Target: 16S rRNA (guanine(966)-N(2))-methyltransferase RsmD, from Spirochaetales.

Target sequence: MRITGGKYVRRQIKCPPGVIRPAMDRMRESMFSILGDLSGLSFLDLFSGSGCVAIEAASRGADPVHLVEMDRGKKATIEGNLSFVEESHRLFMMDALRFLSSGVHSYSIVYADPPFPMDNKVSILQAADKGNAVRKDGLFIIHIPTEERKCWEDSYGTFTLKDERKYGRSILLFYRKVN

Starting minibinder: NSGYTREELEEIRESLFDSLEDLQELREEMKEMIANATDGEEREEYISFLANIEEWIEEVKQEIKKTEELLAQ

Predicted complex (target, then binder):
């Protein structure tokens, strides 16, 4: 797996077991093409897996970049992949919903890639709203399976759906914090 | 045992300690936010967040205790 653009383009990223690389590479590259230059923005990578999305954000100027991953089996791989990142970064080894609803940190962009079998993925956006995890005019972006699209509404609390991109069986939803 | 090997239980315990450490850091950051708050509504919201973090810390401590009891068998 390779970083697709920016400062760290072509850097090799190790994949933990169970990560499906080819479909995620196309979706990841497309998302960061949509986002563009991230200089001056803070970025949160939830369910980070390999840390690849966080590193893509740092590669495009995001600073700080924070990561949340509960699975200790992925910790060493994520830390190894972060070893060349110069931007300020921090890995939290805890539950993503608790992190989001803690009220402690807020970010310009929050990205969530929950496991496809996770129930009630809308609760992730609701936790981000409750904990003020997304800054004013910031983005919450979530990867969901296409069959779950019908569960998502145009608005949740302070968030409004602004964009949606389909990649085979995957959808990215882009919600903007509008107050 | 029918659920977890000793090695698996030790991995679970280490994961719980990682989570506890991160929660304790969040608790201290929230305490500082409370101390620095100048708006009463904002401070009350932060106090509510702190109460949640304290509850989660206690929950993780109880899971550590249960895991350690299994390791002692």
């Amino acid at each position: 797996m390779r970083i697709t653009g920016g400062k760290y383009v072509r850097r090799q990223i190790k994949c933990p077991p169970g990560v499906i690389r080819p479909a995620m590479d196309r979706m990841r590259e497309s998302m960061f093409s949509i986002l563009g230059d991230l200089s001056g923005l803070s970025f949160l990578d939830l369910f980070s897996g390999s840390g690849c999305v966080a590193i893509e954000a740092a590669s495009r100027g995001a600073d700080p970049v924070h990561l949340v991953e509960m699975d200790r089996g992925k910790k060493a791989t994520i830390e190894g992949n972060l070893s060349f990142v110069e931007e300020s970064h921090r890995l939290f080894m805890m539950d993503a919903l608790r992190f989001l609803s803690s009220g402690v940190h807020s970010y310009s962009i929050v990205y969530a890639d929950p496991p496809f079998p996770m129930d009630n993925k809308v609760s992730i956006l609701q936790a981000a709203d409750k904990g003020n995890a997304v800054r004013k005019d910031g983005l919450f972006i979530i990867h969901i399976p296409t069959e779950e699209r019908k569960c998502w509404e145009d608005s949740y609390g302070t968030f409004t759906l602004k964009d949606e991109r389909k990649y085979g069986r995957s959808i990215l939803l882009f919600y903007r914090k509008v107050n | 045992n029918s659920g977890y090997t000793r090695e698996e239980l030790e991995e679970i315990r280490e994961s719980l300690f990682d989570s506890l450490e991160d929660l304790q850091e969040l608790r201290e950051e929230m305490k500082e936010m409370i101390a620095n708050a100048t708006d009463g509504e904002e401070r009350e919201e932060y106090i509510s967040f702190l109460a949640n973090i304290e509850e989660w810390i206690e929950e993780v401590k109880q899971e550590i205790k249960k895991t350690e009891e299994l390791l002692a068998q």

Every structure and binding effect here is computed, and none has been measured.

## Trial 1

The starting binder, the first reference, takes Leu26 to Tyr, Ile53 to Glu and Glu59 to Thr. Leu26 rests against target Met94, Phe99 and Val104, Ile53 meets Ser102, and Glu59 forms a salt bridge with Arg98. Per the model, these substitutions probably lower affinity sharply. No reliable pose emerges; tyrosine may crowd the hydrophobic patch.

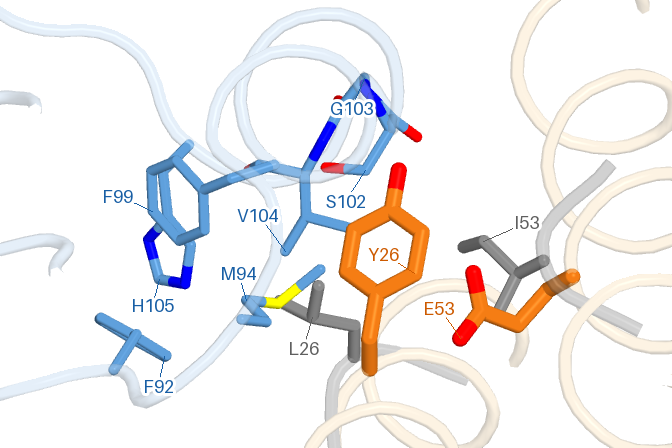
Leu26 to Tyr and Ile53 to Glu, overlaid on the reference pose near target Met94, Phe99 and Ser102 (old side chains gray, new orange, target blue). The close-ups each come from a single predicted structure, whose polar contacts are dashed; the text counts only contacts that most of the models share.

## Trial 2

The substitutions are Leu26 to Tyr, Phe49 to Ser, Ile53 to Gln and Val60 to Glu. Beyond the Leu26 and Ile53 contacts, Phe49 covers target Ser102, Gly103 and Gly131, and Val60 grazes Arg98. The predicted outcome is a steep decline in binding. Placement is uncertain, perhaps because the second helix loses nonpolar surface.

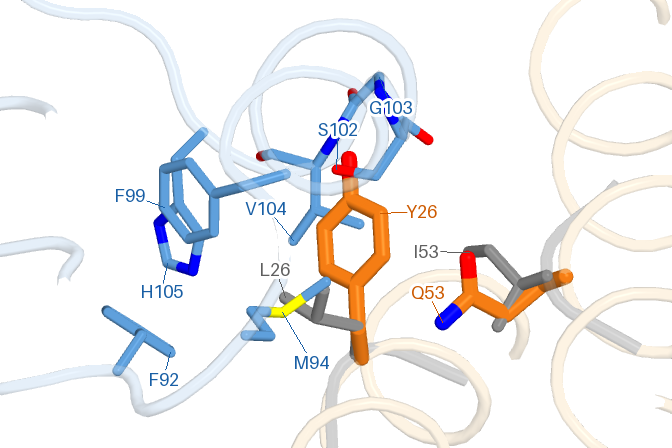
Leu26 to Tyr and Ile53 to Gln, overlaid near target Phe99, Ser102 and Val104.

## Trial 3

The binder takes Asp22 to Ala, Met30 to Tyr, Trp56 to Arg and Glu59 to Asp. Asp22 touches target Phe92 and hydrogen-bonds to the Met93 backbone, Met30 meets Gly103 and Val104, and Trp56 spans Arg98, Ser101 and Ser102 beside the Glu59 bridge. This form is expected to grip far less tightly, with no settled pose. Alanine cannot keep the side-chain hydrogen bond, and arginine may repel target Arg98.

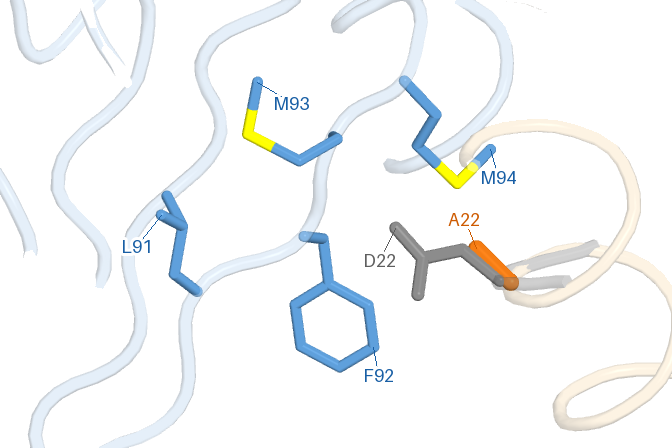
Asp22 to Ala, overlaid near target Phe92 and Met93.

## Trial 4

Asp18 to Gln joins Leu26 to Tyr, Phe49 to Leu and Trp56 to Asp. Asp18 pairs with target Arg72 and Lys75, while the others supply nonpolar packing. The set is predicted to be very unfavorable for binding. The pose is unresolved, plausibly because charge pairing and aromatic surface go together.

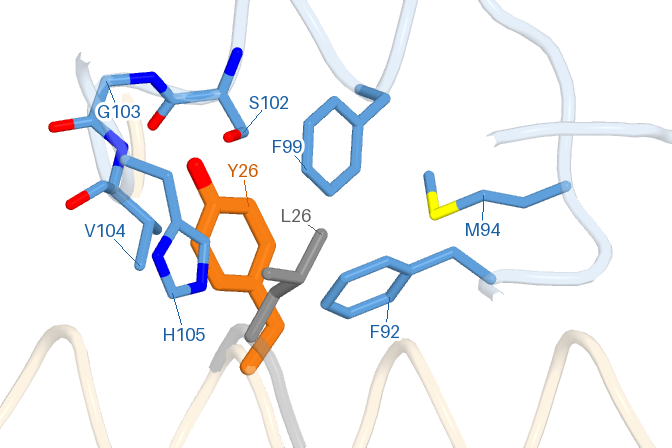
Leu26 to Tyr, overlaid near target Met94, Phe99 and Val104.

## Trial 5

Next come Ser15 to Ala, Leu26 to Val, Glu29 to Gln and Glu45 to Ala. Ser15 touches target Arg72, Glu29 bridges to Arg90 and hydrogen-bonds to His105, and Glu45 brushes Asn132. Carrying these, the binder forms a much weaker modelled interaction than the reference. No dependable pose appears. Valine may underfill the space Leu26 occupies, and glutamine lacks the charge for Arg90.

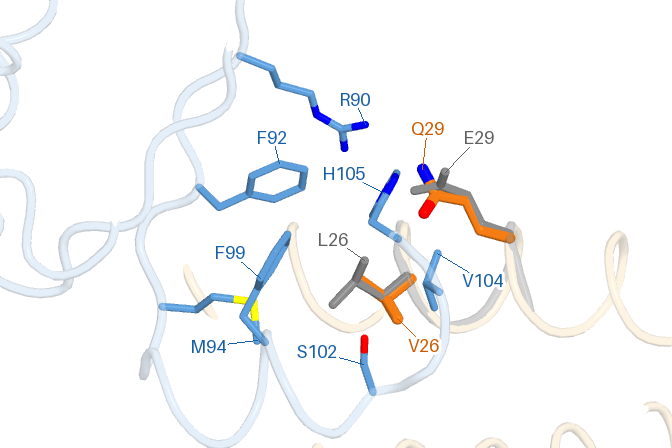
Leu26 to Val and Glu29 to Gln, overlaid near target Arg90, Phe99 and His105.

## Trial 6

The binder takes Glu14 to Asn, Ser15 to Glu and Leu23 to Asp. Glu14 and Ser15 flank target Arg72, and Leu23 lies against Met94. Per the model, affinity probably falls a long way. Docking is uncertain, and pressing a carboxylate against methionine is a plausible cost.

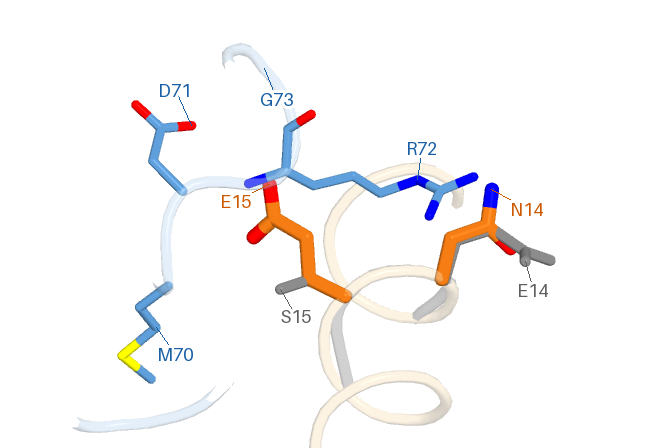
Ser15 to Glu and Glu14 to Asn, overlaid near target Arg72.

## Trial 7

The substitutions are Ser19 to Glu, Asp22 to Phe, Met30 to Lys and Glu32 to Ala. Ser19 and Asp22 hydrogen-bond to the target's Met93 backbone, Met30 meets Val104, and Glu32 has no steady partner. The computed result is a large decline, without a trustworthy pose. Phenylalanine cannot replace the Asp22 bond, and lysine may suit Val104 poorly.

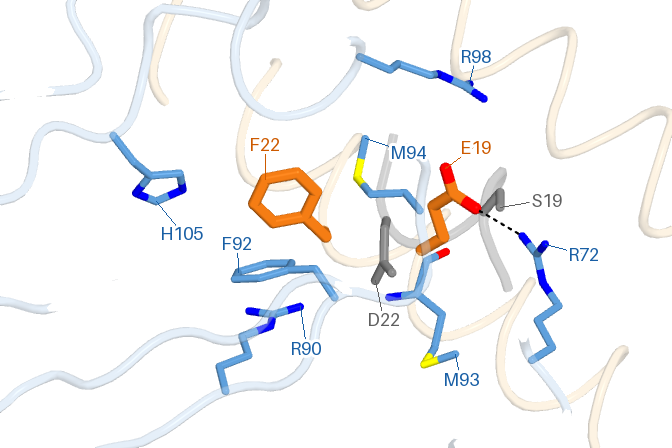
Asp22 to Phe and Ser19 to Glu near target Phe92, Met93 and Arg98.

## Trial 8

The binder takes Glu11 to Ser, Asp22 to Lys, Leu23 to Ile and Glu59 to Lys. Glu11 skims target Arg72; the others meet Met93, Met94 and Arg98, respectively. This version is predicted to hold much less tightly and finds no clear pose. Charge reversal probably sits badly on this arginine-rich face.

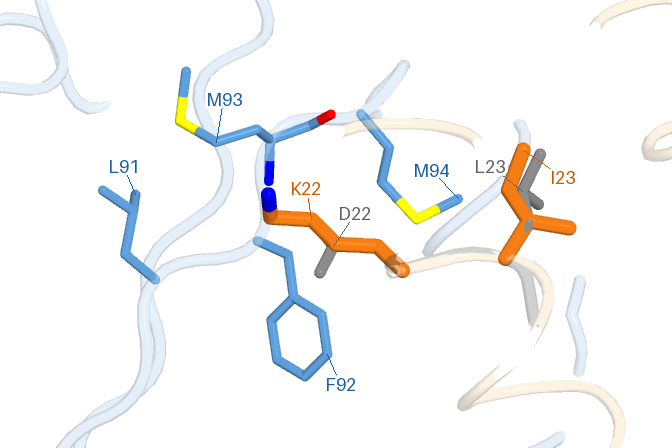
Asp22 to Lys and Leu23 to Ile, overlaid near target Met93 and Met94.

## Trial 9

Ser19 to Glu comes with Phe49 to Tyr and Trp56 to Phe. Ser19 bonds to the target's Met93 backbone, and both rings lie against Ser102. The combination is predicted to favor binding and becomes the reference.

Glu19 touches target Met94, hydrogen-bonds to the Asp95 backbone and bridges to Arg98. Tyr49 keeps the ring's packing and adds hydrogen bonds to Asn132 and the Lys130 backbone. Phe56 retains Arg98 and Ser101 but leaves Ser102, and binder Asp18 loses its Lys75 bridge. The new polar contacts probably outweigh these losses, though no substitution is isolated. Glu19 also appeared in trial 7, suggesting its companions caused that decline.

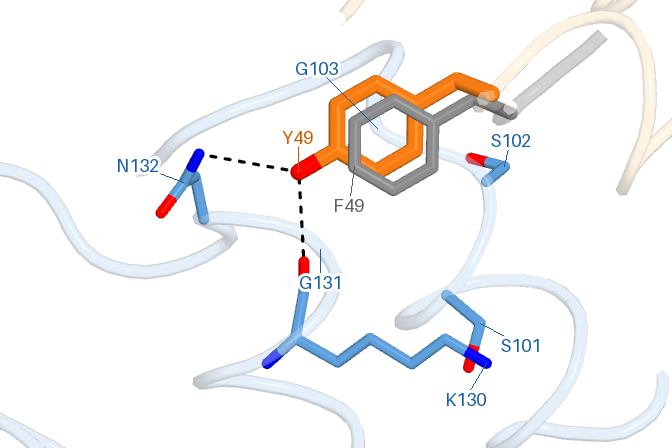
Phe49 to Tyr near target Ser102, Lys130 and Asn132.

## Trial 10

The new reference takes Glu19 to Tyr, Asp22 to Ile, Glu29 to Gly and Tyr49 to Asn. These residues bond to target Arg98, Met93, Arg90 and Asn132, respectively. The modelled interaction is far weaker than the reference's, and its geometry is uncertain. Polar anchors are likely lost across the face, and glycine may loosen the helix.

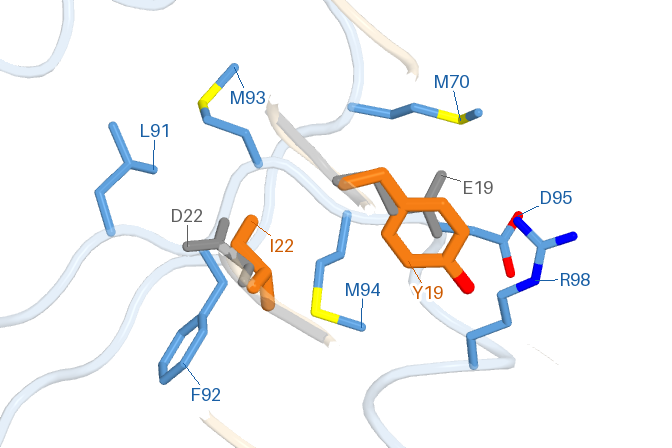
Glu19 to Tyr and Asp22 to Ile, overlaid near target Met93 and Arg98.

## Trial 11

The substitutions are Leu26 to Ile, Met30 to Ser and Val60 to Ala. Leu26 and Met30 share target Val104, and Val60 lies at the edge of Arg98. Per the model, affinity probably drops steeply. No firm pose emerges, suggesting that the hydrophobic patch needs leucine's shape, methionine's reach, or both.

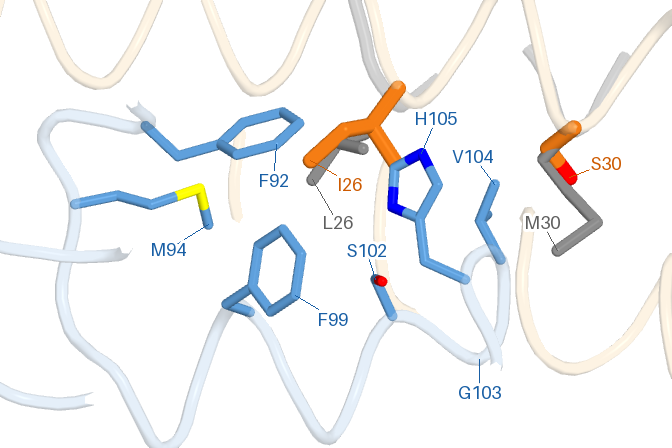
Leu26 to Ile and Met30 to Ser near target Phe99, Gly103 and Val104.

## Trial 12

The binder takes Glu14 to Asp, Glu19 to Val, Glu29 to Ile and Phe56 to Gln. The glutamates meet target Arg72, Arg98 and Arg90, respectively, and Phe56 lies along Arg98 and Ser101. The predicted outcome is a major decline, with placement unresolved. Removing salt bridges along with a ring is the likely cost.

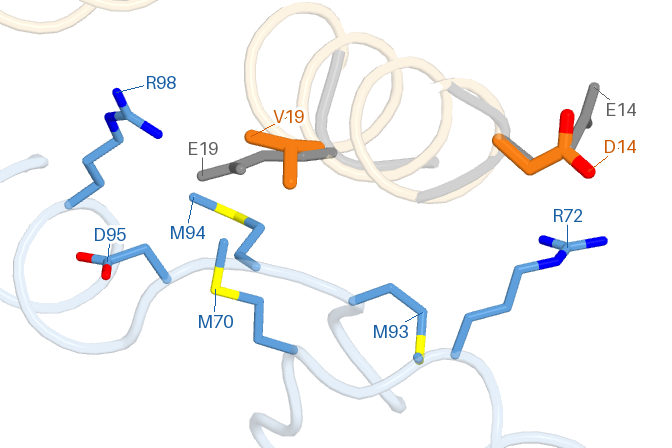
Glu19 to Val and Glu14 to Asp, overlaid near target Arg72 and Arg98.

## Trial 13

The substitutions are Glu11 to Phe, Tyr46 to Arg, Phe56 to Trp and Glu63 to Lys. Glu11 grazes target Arg72 and Gly73, Phe56 touches Arg98 and Ser101, and the other two have no lasting target contact. This form is expected to grip more tightly and becomes the reference.

Phe11 rests against target Arg72, and Trp56 against Arg98 and Ser102, while Arg46 and Lys63 still lack steady partners. Binder Ser15 regains Arg72 and Asp18 regains Lys75, but Glu19 loses its Asp95 bond. Aromatic rings pack well against arginine, which may explain the gain, although credit cannot be divided.

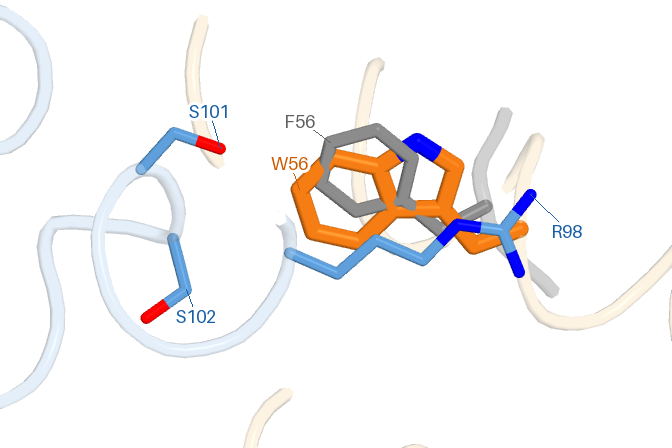
Phe56 to Trp near target Arg98, Ser101 and Ser102.

## Trial 14

The updated reference takes Phe11 to Trp, Glu19 to Lys, Glu25 to Asp and Glu29 to Leu. Phe11 meets target Arg72, Glu19 pairs with Arg98, and Glu25 and Glu29 pair with Arg90. The set is computed to be strongly unfavorable and yields no credible pose. Lysine probably repels Arg98, while the pairing with Arg90 is likely weakened.

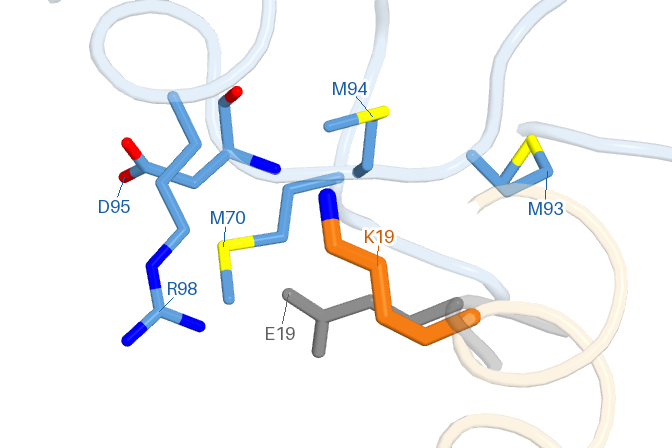
Glu19 to Lys, overlaid near target Asp95 and Arg98.

## Trial 15

The binder takes Phe11 to Tyr, Asp18 to Asn and Tyr49 to Asp. Phe11 touches target Arg72, Asp18 bridges to Arg72 and Lys75, and Tyr49 reaches from Ser102 to Asn132. The predicted interaction is much weaker than the reference's.

Tyr11 adds hydrogen bonds to target Asp71 and the Gly73 backbone, and binder Glu14 bridges to Arg72 as Ser15 leaves it. However, Asn18 keeps only its Met93 contact, and Asp49 merely skims Ser102 and Gly103. Losing the ring and the Asp18 charge probably outweighs the additions.

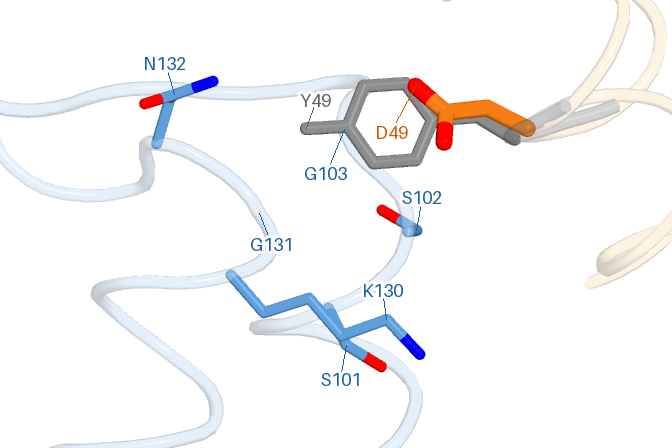
Tyr49 to Asp near target Ser102, Gly103 and Asn132.

## Trial 16

The substitutions are Phe11 to Met, Asp18 to Gln, Glu19 to Asp and Glu25 to Ala. Phe11 and Asp18 engage target Arg72, Glu19 pairs with Arg98, and Glu25 with Arg90. Per the model, affinity probably falls.

Met11 and Ala25 make no steady contact. Gln18 hydrogen-bonds to target Arg72, and binder Asp19 and Asp22 now bridge to it, while Glu14 and Ser15 withdraw. Binder Glu45 gains a bond to Asn132, but Asp22 leaves Phe92. Clustering around Arg72 apparently does not repay the lost bridges elsewhere.

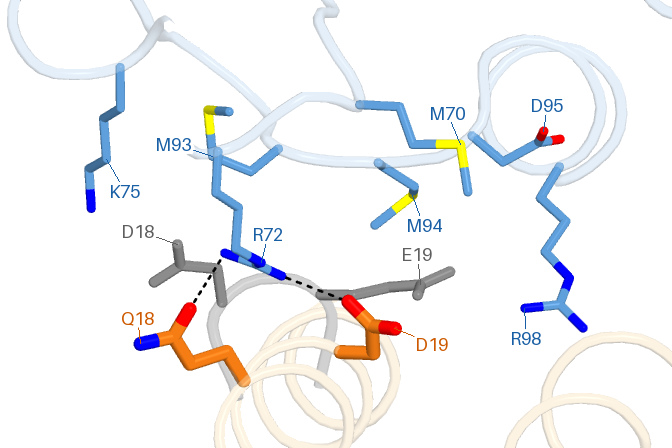
Glu19 to Asp and Asp18 to Gln near target Arg72, Lys75 and Arg98.

## The resulting design

The trial 13 design is the best, predicted to bind far better than the start and with a confidently modelled interface. It carries Glu11 to Phe, Ser19 to Glu, Tyr46 to Arg, Phe49 to Tyr and Glu63 to Lys; position 56 is Trp again.

Final sequence: NSGYTREELEFIRESLFDELEDLQELREEMKEMIANATDGEEREERISYLANIEEWIEEVKQKIKKTEELLAQ

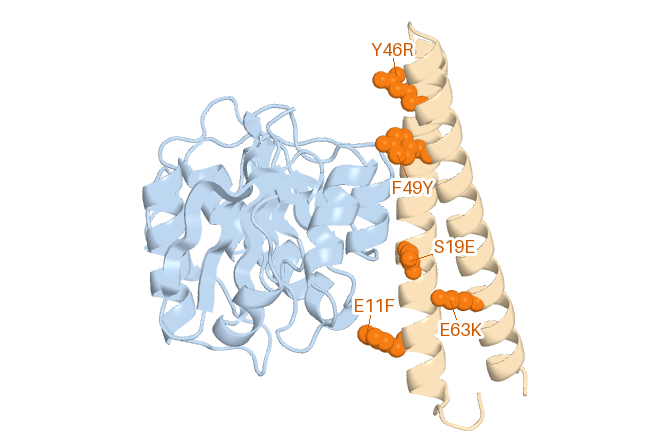
The final complex, with the target pale blue, the binder pale orange and side chains differing from the start as orange spheres.

## What the target wants

Since substitutions always came in groups, preferences at single positions are inferences. The predictions favor a nonpolar center, with binder Leu23, Leu26, Met30 and Met33 over target Met94, Phe99 and Val104. Around it they favor acids facing the target's basic residues: Asp18 for Arg72 and Lys75, Glu19 and Glu59 for Arg98, and Glu25 and Glu29 for Arg90. Binder Asp22 anchors the target's Met93 backbone.

Rings suit the margins, with binder Phe11 at target Arg72, Trp56 at Arg98, and Tyr49 over Gly103 and Gly131, where its hydroxyl can reach Lys130 and Asn132. The predictions disfavor reshaping Leu26, neutralizing or reversing the paired acids, putting charge in the nonpolar center, and replacing the rings at 49 and 56 with polar, nonaromatic side chains.